Mutations in a nanobody against a DUF2285 domain-containing protein

The starting design was a 118-residue nanobody modelled against a DUF2285 domain-containing protein from Actinomycetes. All structures and binding effects here were computed, and would need confirming by experiment.

Target sequence: MAHEDLVAELAQVNETSWRFSDCGDARVGWLPLVAVSASGLWLGVDREGGWILGRLQGSVVASARDEPMPQPWLTMLDMSESEFRERLDSAAHRHGLSSSDLQQMVPVDDILELGLRSRSTHWAERATRWLVDRPLRDDQIDLLREAATARWASQWTRQTAKKLLSAGHE

Starting binder sequence: QVQLVESGGGLVRPGGSLRLSCAASGSVSDIAIMGWYRQAPGKQRELVARIFDSGGTDYADSVKGRFTISRDNAKNAVYLQMNSLKPEDTAVYYCNAFQPRDDGRNYWGQGTQVTVSS

Predicted starting complex, target first:
Amino acid sequence: MAHEDLVAELAQVNETSWRFSDCGDARVGWLPLVAVSASGLWLGVDREGGWILGRLQGSVVASARDEPMPQPWLTMLDMSESEFRERLDSAAHRHGLSSSDLQQMVPVDDILELGLRSRSTHWAERATRWLVDRPLRDDQIDLLREAATARWASQWTRQTAKKLLSAGHE
Amino acid sequence: QVQLVESGGGLVRPGGSLRLSCAASGSVSDIAIMGWYRQAPGKQRELVARIFDSGGTDYADSVKGRFTISRDNAKNAVYLQMNSLKPEDTAVYYCNAFQPRDDGRNYWGQGTQVTVSS
Repeated sequence: MAHEDLVAELAQVNETSWRFSDCGDARVGWLPLVAVSASGLWLGVDREGGWILGRLQGSVVASARDEPMPQPWLTMLDMSESEFRERLDSAAHRHGLSSSDLQQMVPVDDILELGLRSRSTHWAERATRWLVDRPLRDDQIDLLREAATARWASQWTRQTAKKLLSAGHE
Repeated sequence: QVQLVESGGGLVRPGGSLRLSCAASGSVSDIAIMGWYRQAPGKQRELVARIFDSGGTDYADSVKGRFTISRDNAKNAVYLQMNSLKPEDTAVYYCNAFQPRDDGRNYWGQGTQVTVSS
């Protein structure tokens, strides 16, 4: 329902807003929504409502359809969740798309799990910052349990993971 | 500007073992993830195993318990120990390196053939 509504809305977006990029042997039309980095990487959607990372004058870099989640999606974690949500809301209004549908459908949980699974001090802390005000999925709970006692994790990440796990058990 | 050189592929009987090696050279100081992907004829390339610079690992379900990835950060090398090989493991295996800065860069080796056949 929400996915089909998004695809119908995308069909109404001005054609001049669409970009075409190489994706393997094919070319993919996609709508850039949020600049992820200063060097020209953008989060966007293709015409079928699939989430991608791409360069405006280049190729598709990653698709959220791929499993497990491709590594380039980690770049999303350099932005705070509030900044991301504000930029996604602004992009939705600019293109006449439902902000609530985009916010619901963007694959944030999979990206956060990748950040935690990396066992990187940097990425896990970024992912944990996003998780502070979110409901936790089972895989996230397992990953936070590991981070809570891990030497590779920052002190802040360890303490915050413990707090998040404790709230879920009370 | 990362170059990846694989070695260690070959022909092996079911139940046998192989060890793949891959060395990275060039601008290697910020490689966050190294790993192995494989592609069988007519199939899409799939992740086999990856290892983060911190030591975290991901494995495809089909290889868990049989394959072990390891990494030597000083040599910028990644290894895949493949035990209990099965015919369905037959594929070209590609080394991969990922740098997350500057738009996220994936680098690929040319691939090494692994054939598991009786």

Residues are numbered sequentially along each chain, without an antibody numbering scheme. Binder Ile33, Tyr37, Arg50, Asn96 and Phe98 gathered around target Gln71, with framework Leu47 beside target Pro68. The binder's CDR2 loop lay along target Arg117 to Arg119, while CDR3 reached target Trp123, Ser39 and Arg55. Each variant was made from, and compared with, the best design so far, termed the reference.

Variant 1 was S54R+G56S+N96S. In CDR2, Ser54 had hydrogen-bonded to the backbone of target Ser118 and Arg119, and Gly56 had grazed the same stretch. CDR3 Asn96 had hydrogen-bonded to target Gln71. In the model, the mutations appeared to leave the binder worse at binding. It could not be placed reliably. An arginine beside target Arg119 may have been repelled, but no mutation was isolated.

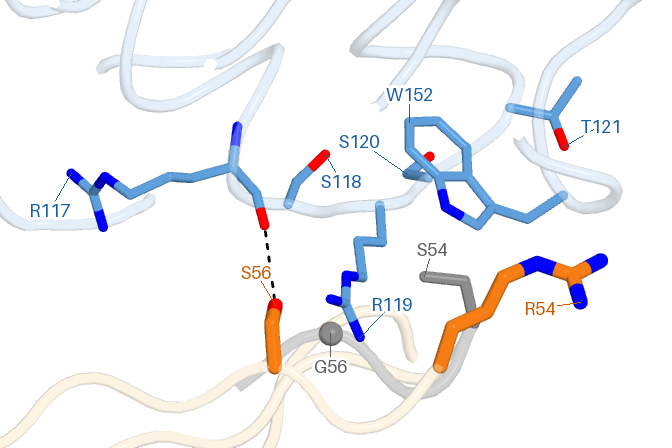
S54R+G56S near target Arg117 to Ser120, with old side chains gray, new ones orange and target residues blue. Only one of the repeated predictions is pictured each time, with dashes for its possible hydrogen bonds; the text counts only contacts that most of the models share.

Variant 2 was G56P, at the CDR2 glycine that skimmed target Arg117, Ser118 and Arg119. It rendered the binder less sticky in the prediction. No dependable binding geometry emerged. Proline restricts the backbone and lacks an amide hydrogen, which may have distorted the loop.

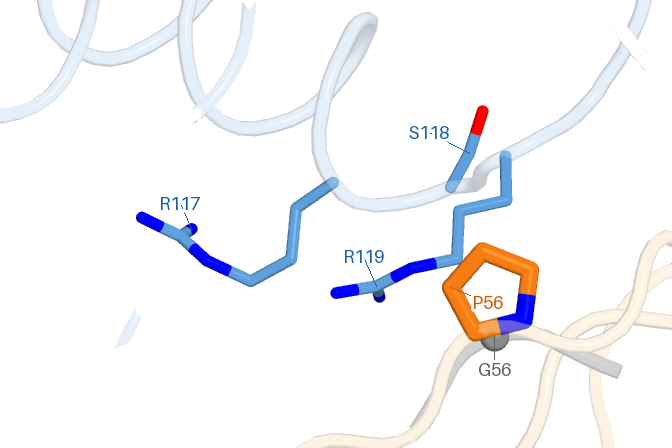
G56P laid onto the earlier pose, beside target Arg117, Ser118 and Arg119.

Variant 3, G56Y+D58E, replaced the same glycine and CDR2 Asp58, which had formed a salt bridge with target Arg117. Predicted binding was greatly enhanced, and this became the reference. Tyr56 lay against target Arg117 to Arg119, Glu58 kept the salt bridge, and binder Ala32 and Phe98 gained contact with target Trp123. Added surface contact and a longer acidic side chain could each have helped.

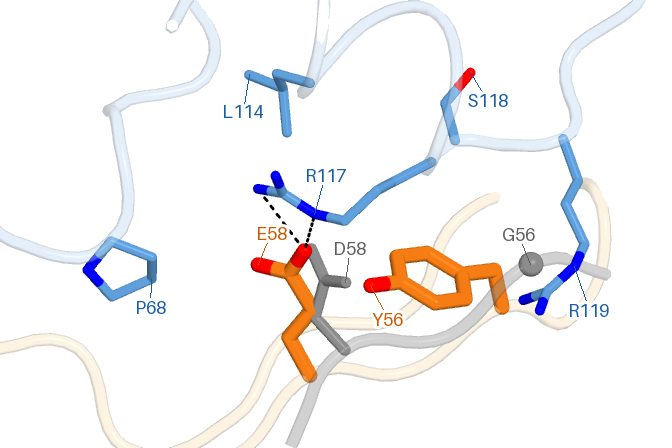
G56Y+D58E with target Pro68, Leu114 and Arg117 to Arg119.

Variant 4 was Y56A+G104A+N106D. Tyr56 had covered target Arg117 to Arg119. In CDR3, Gly104 had brushed target Arg55 and Thr75, and Asn106 had hydrogen-bonded to target Gln71. The variant was computed to bind better than the reference and replaced it. Ala56 touched only target Arg119, Ala104 rested against target Thr75, and Asp106 kept the hydrogen bond, while binder Phe98 lost target Trp123. The tyrosine ring thus seemed dispensable, although the gain could not be assigned to one mutation.

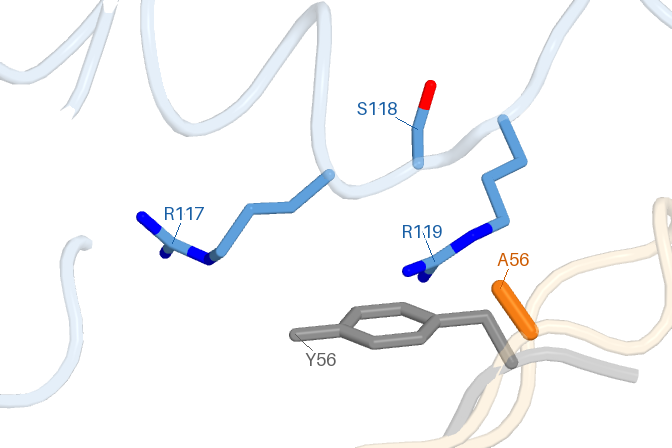
Y56A beside target Arg117, Ser118 and Arg119.

Variant 5 was R50H+F98I+R105E. CDR2 Arg50 had hydrogen-bonded to target Gln71 and the Met69 backbone, despite lying near the like-charged Arg117. In CDR3, Phe98 had lain against target Gln71 and Pro72, and Arg105 had been near target Arg55. The complex was predicted to form far less readily. Its geometry was uncertain. Disturbing two partners of target Gln71 probably outweighed any relief of charge repulsion.

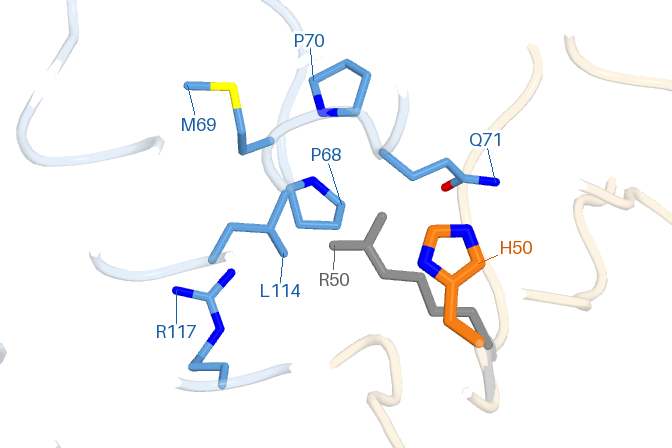
R50H laid onto the earlier pose, with target Pro68 to Gln71, Leu114 and Arg117.

Variant 6, F52Y, added a hydroxyl to the CDR2 ring that rested on target Ser118. It sharply weakened the modelled interaction. The binder had no well-defined placement. The site may have lacked room or a hydrogen-bonding partner for the hydroxyl.

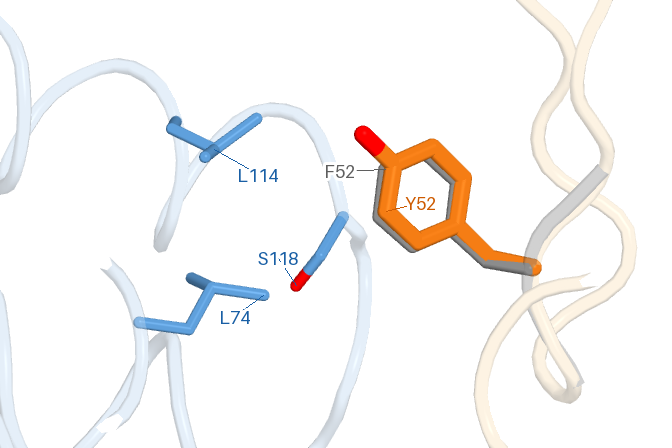
F52Y laid onto the earlier pose, near target Leu74, Leu114 and Ser118.

Variant 7, I31H, altered a CDR1 residue with no persistent target contact. The model suggested a better binder, which became the reference. His31 also stayed clear of the target, but binder Phe52 gained target Leu114 and binder Arg101 gained target His122. Binder Asp103 now bonded to target Ser39 through a backbone hydrogen bond and lost its backbone bond to target Arg55, from which binder Arg105 also withdrew. The benefit was presumably indirect, through loop positioning.

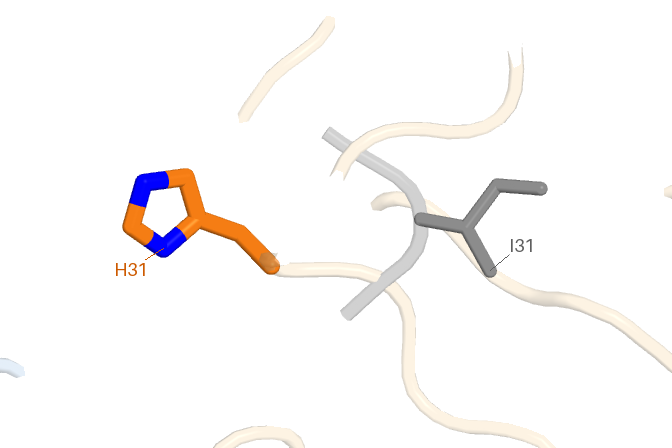
I31H with the old binder laid onto the new pose and no target residue close enough to draw.

Variant 8 was R50F+D103I+R105M. Arg50 had bonded to target Met69 and Gln71. In CDR3, Asp103 had sat against target Ser39, and Arg105 had only just reached target Arg55. The mutations made the binder less sticky in the model. Phe50 met target Pro70, Gln71 and Leu114, Ile103 retained the backbone bond to target Ser39, and Met105 touched that serine. The new nonpolar contacts apparently did not compensate for the lost hydrogen bonds and charges.

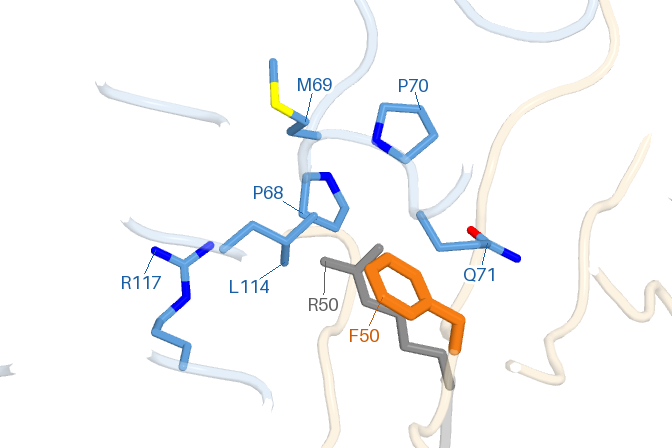
R50F with target Pro68 to Gln71, Leu114 and Arg117.

Variant 9, F52L, replaced the CDR2 ring that now contacted both target Leu114 and Ser118. Predicted binding was greatly reduced. No reliable arrangement was found. Together with F52Y, this suggested a close fit for phenylalanine, with leucine too small or wrongly shaped and tyrosine too long or polar.

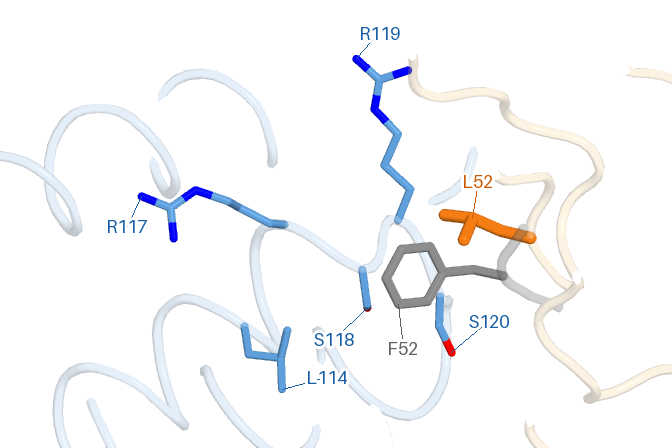
F52L near target Leu114 and Arg117 to Ser120.

Variant 10 was R50K+F98I+P100K. Arg50 and Phe98 had both engaged target Gln71, and CDR3 Pro100 had rested on target Trp123. Against the reference, computed binding was far worse. The binder adopted a different pose, in which Lys50 had no lasting contact, Ile98 touched only target Gln71, and Lys100 met target His122. Positive charge alone may not replace arginine's branched hydrogen-bonding group, although the other mutations confounded this reading.

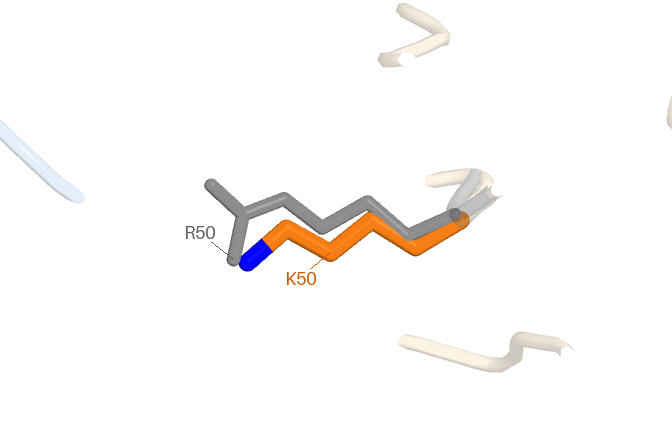
R50K with the old binder laid onto the new pose and no target residue close enough to draw.

Variant 11, P100R, changed only the CDR3 proline lying on target Trp123. The complex was expected to form much less readily. Arg100 nevertheless made a salt bridge with target Asp78, hydrogen-bonded to target His122 and still touched Trp123. Elsewhere, binder Ala56, Arg101 and Ala104 lost contacts with target Arg119, His122 and Arg55, respectively. Proline's rigidity may have held CDR3 in a shape worth more than the new bonds.

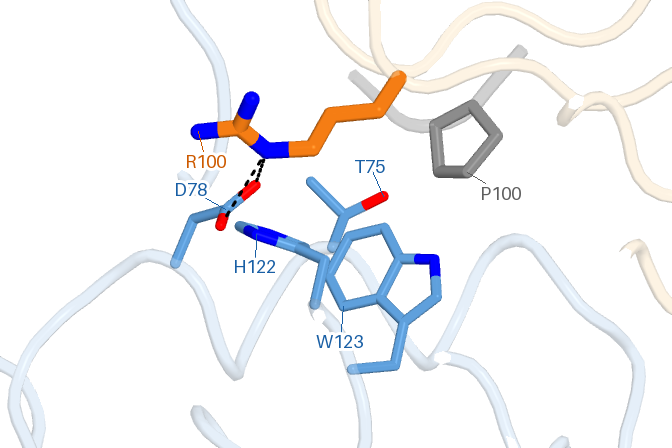
P100R among target Thr75, Asp78, His122 and Trp123.

Variant 12, R101S, shortened the CDR3 side chain that leaned on target His122. It weakened the predicted interaction. Ser101 made no sustained contact, probably being too short to reach, and binder Asp103 traded its backbone bond to target Ser39 for another hydrogen bond to that residue.

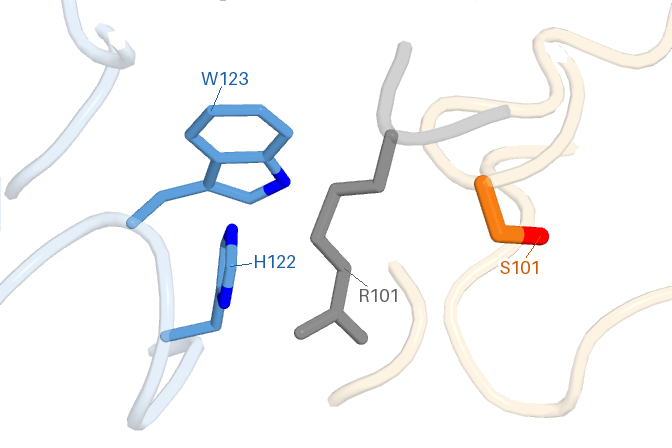
R101S near target His122 and Trp123.

Variant 13, D53G, removed a CDR2 side chain that had hydrogen-bonded to target Ser120. The modelled binder appeared far worse at binding. Gly53 had no steady partner on the target. Both the missing bond and glycine's flexibility beside binder Phe52 could have contributed.

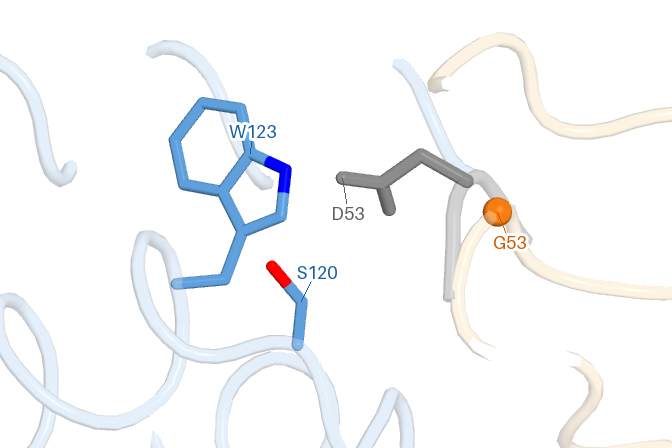
D53G near target Ser120 and Trp123.

Variant 14, F98G, deleted the CDR3 ring that covered target Gln71 and Pro72. It made the binder much less sticky by prediction. The complex could not be modelled with confidence. The mutation probably left a gap in the middle of the interface and loosened the loop.

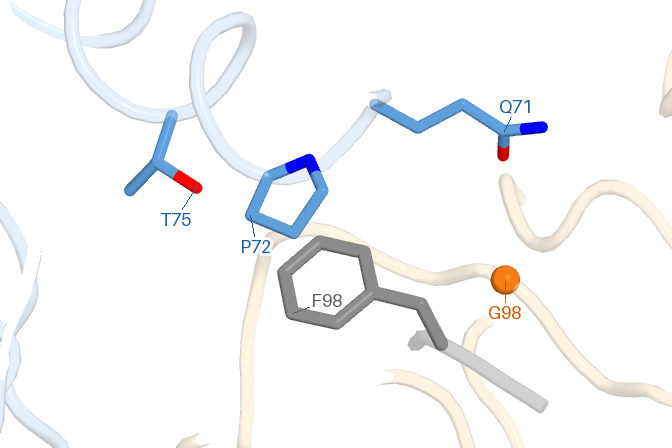
F98G with target Gln71, Pro72 and Thr75.

Variant 15 was E58N+A104G. CDR2 Glu58 had paired with target Arg117, while CDR3 Ala104 had touched target Thr75 and made a backbone hydrogen bond with target Arg55. Computed binding was reduced. Asn58 had no regular contact, and Gly104 kept the backbone bond but lost target Thr75. Binder Arg105 also returned toward the like-charged target Arg55. The missing salt bridge was a plausible cause, but not an isolated one.

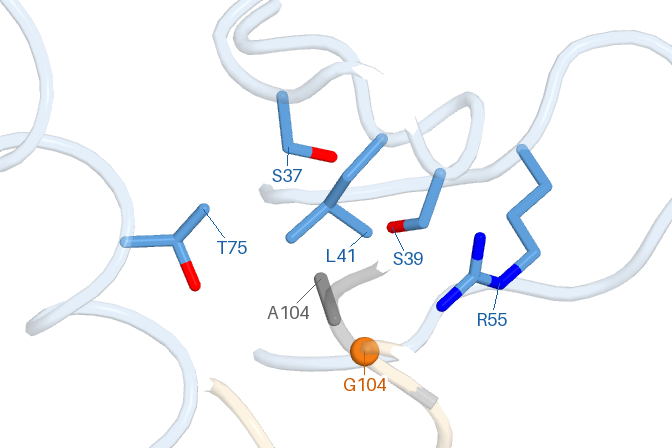
A104G with target Ser37, Ser39, Leu41, Arg55 and Thr75.

Variant 16, N96R, replaced the asparagine at the base of CDR3 that hydrogen-bonded to target Gln71. It was predicted to bind better and became the reference. Arg96 bonded instead to the backbone of target Val61, and binder Phe98 gained target Thr75. The longer side chain probably supplied a new anchor while other binder residues still held Gln71.

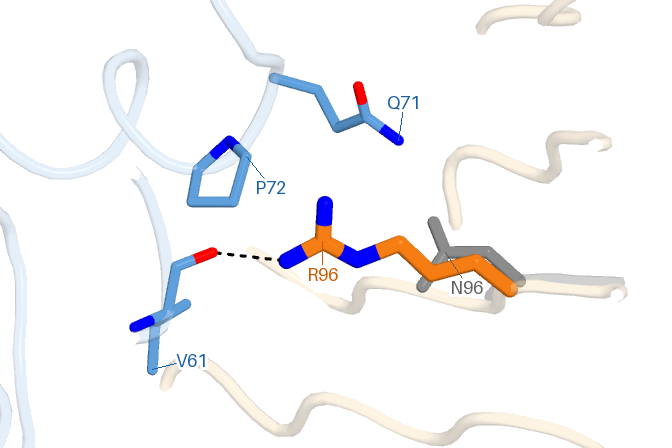
N96R with target Val61, Gln71 and Pro72.

Variant 17 was R50W+S54N+R96A. All three original residues had hydrogen-bonded to target backbone: Arg50 at Met69, Ser54 at Ser118 and Arg96 at Val61. Arg50 had also bonded to target Gln71. The complex was predicted to form far less readily. No trustworthy placement resulted. Losing several anchors or accommodating the bulky tryptophan could explain this.

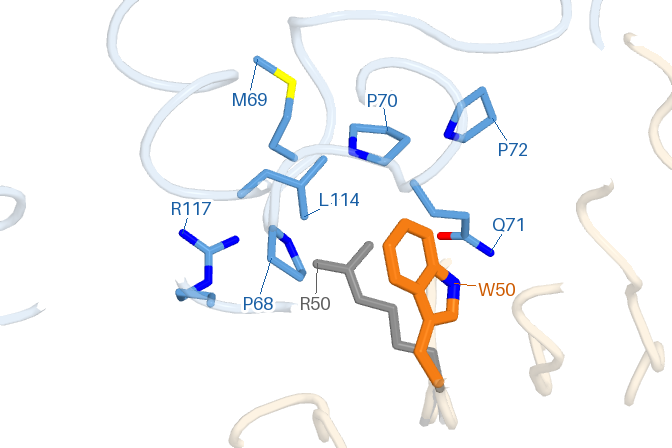
R50W laid onto the earlier pose, with target Pro68 to Pro72, Leu114 and Arg117.

The best design overall was variant 16, which carried I31H+G56A+D58E+N96R+G104A+N106D relative to the start. It was predicted to bind far better than the starting design, with a confidently modelled interface.

Final binder sequence: QVQLVESGGGLVRPGGSLRLSCAASGSVSDHAIMGWYRQAPGKQRELVARIFDSGATEYADSVKGRFTISRDNAKNAVYLQMNSLKPEDTAVYYCRAFQPRDDARDYWGQGTQVTVSS

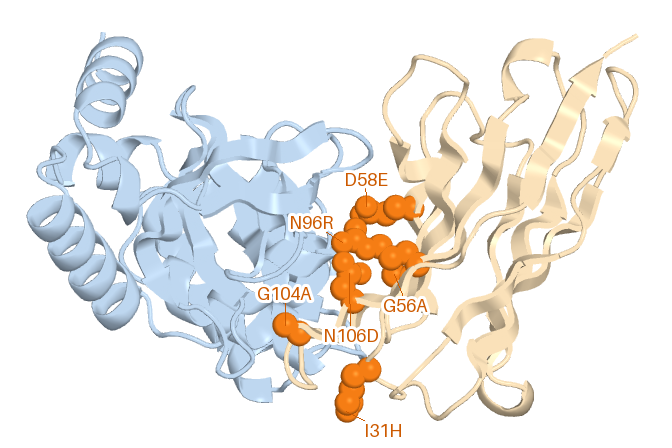
The final complex, with the target pale blue, the binder pale orange and side chains differing from the start as orange spheres.

The predictions favored a binder that surrounded target Gln71 with hydrogen bonds from Tyr37 and Arg50 and nonpolar contact from Ile33 and Phe98, while Arg96 reached the target Val61 backbone. Every variant lacking Arg50 fared worse, though each had other mutations too. Along target Leu114 to Ser120, the predictions favored phenylalanine at binder position 52, aspartate at 53, serine at 54 and an acid at 58 facing target Arg117. Position 56 accepted alanine or tyrosine. Target His122 and Trp123 were best served by a rigid Pro100 and a long Arg101, and histidine at binder position 31 helped without direct contact.

The predictions argued against proline at binder position 56, glycine at 53 or 98, serine at 101, and even conservative replacement of Phe52. They also disfavored giving up established hydrogen bonds for nonpolar bulk, or Pro100 for a new salt bridge.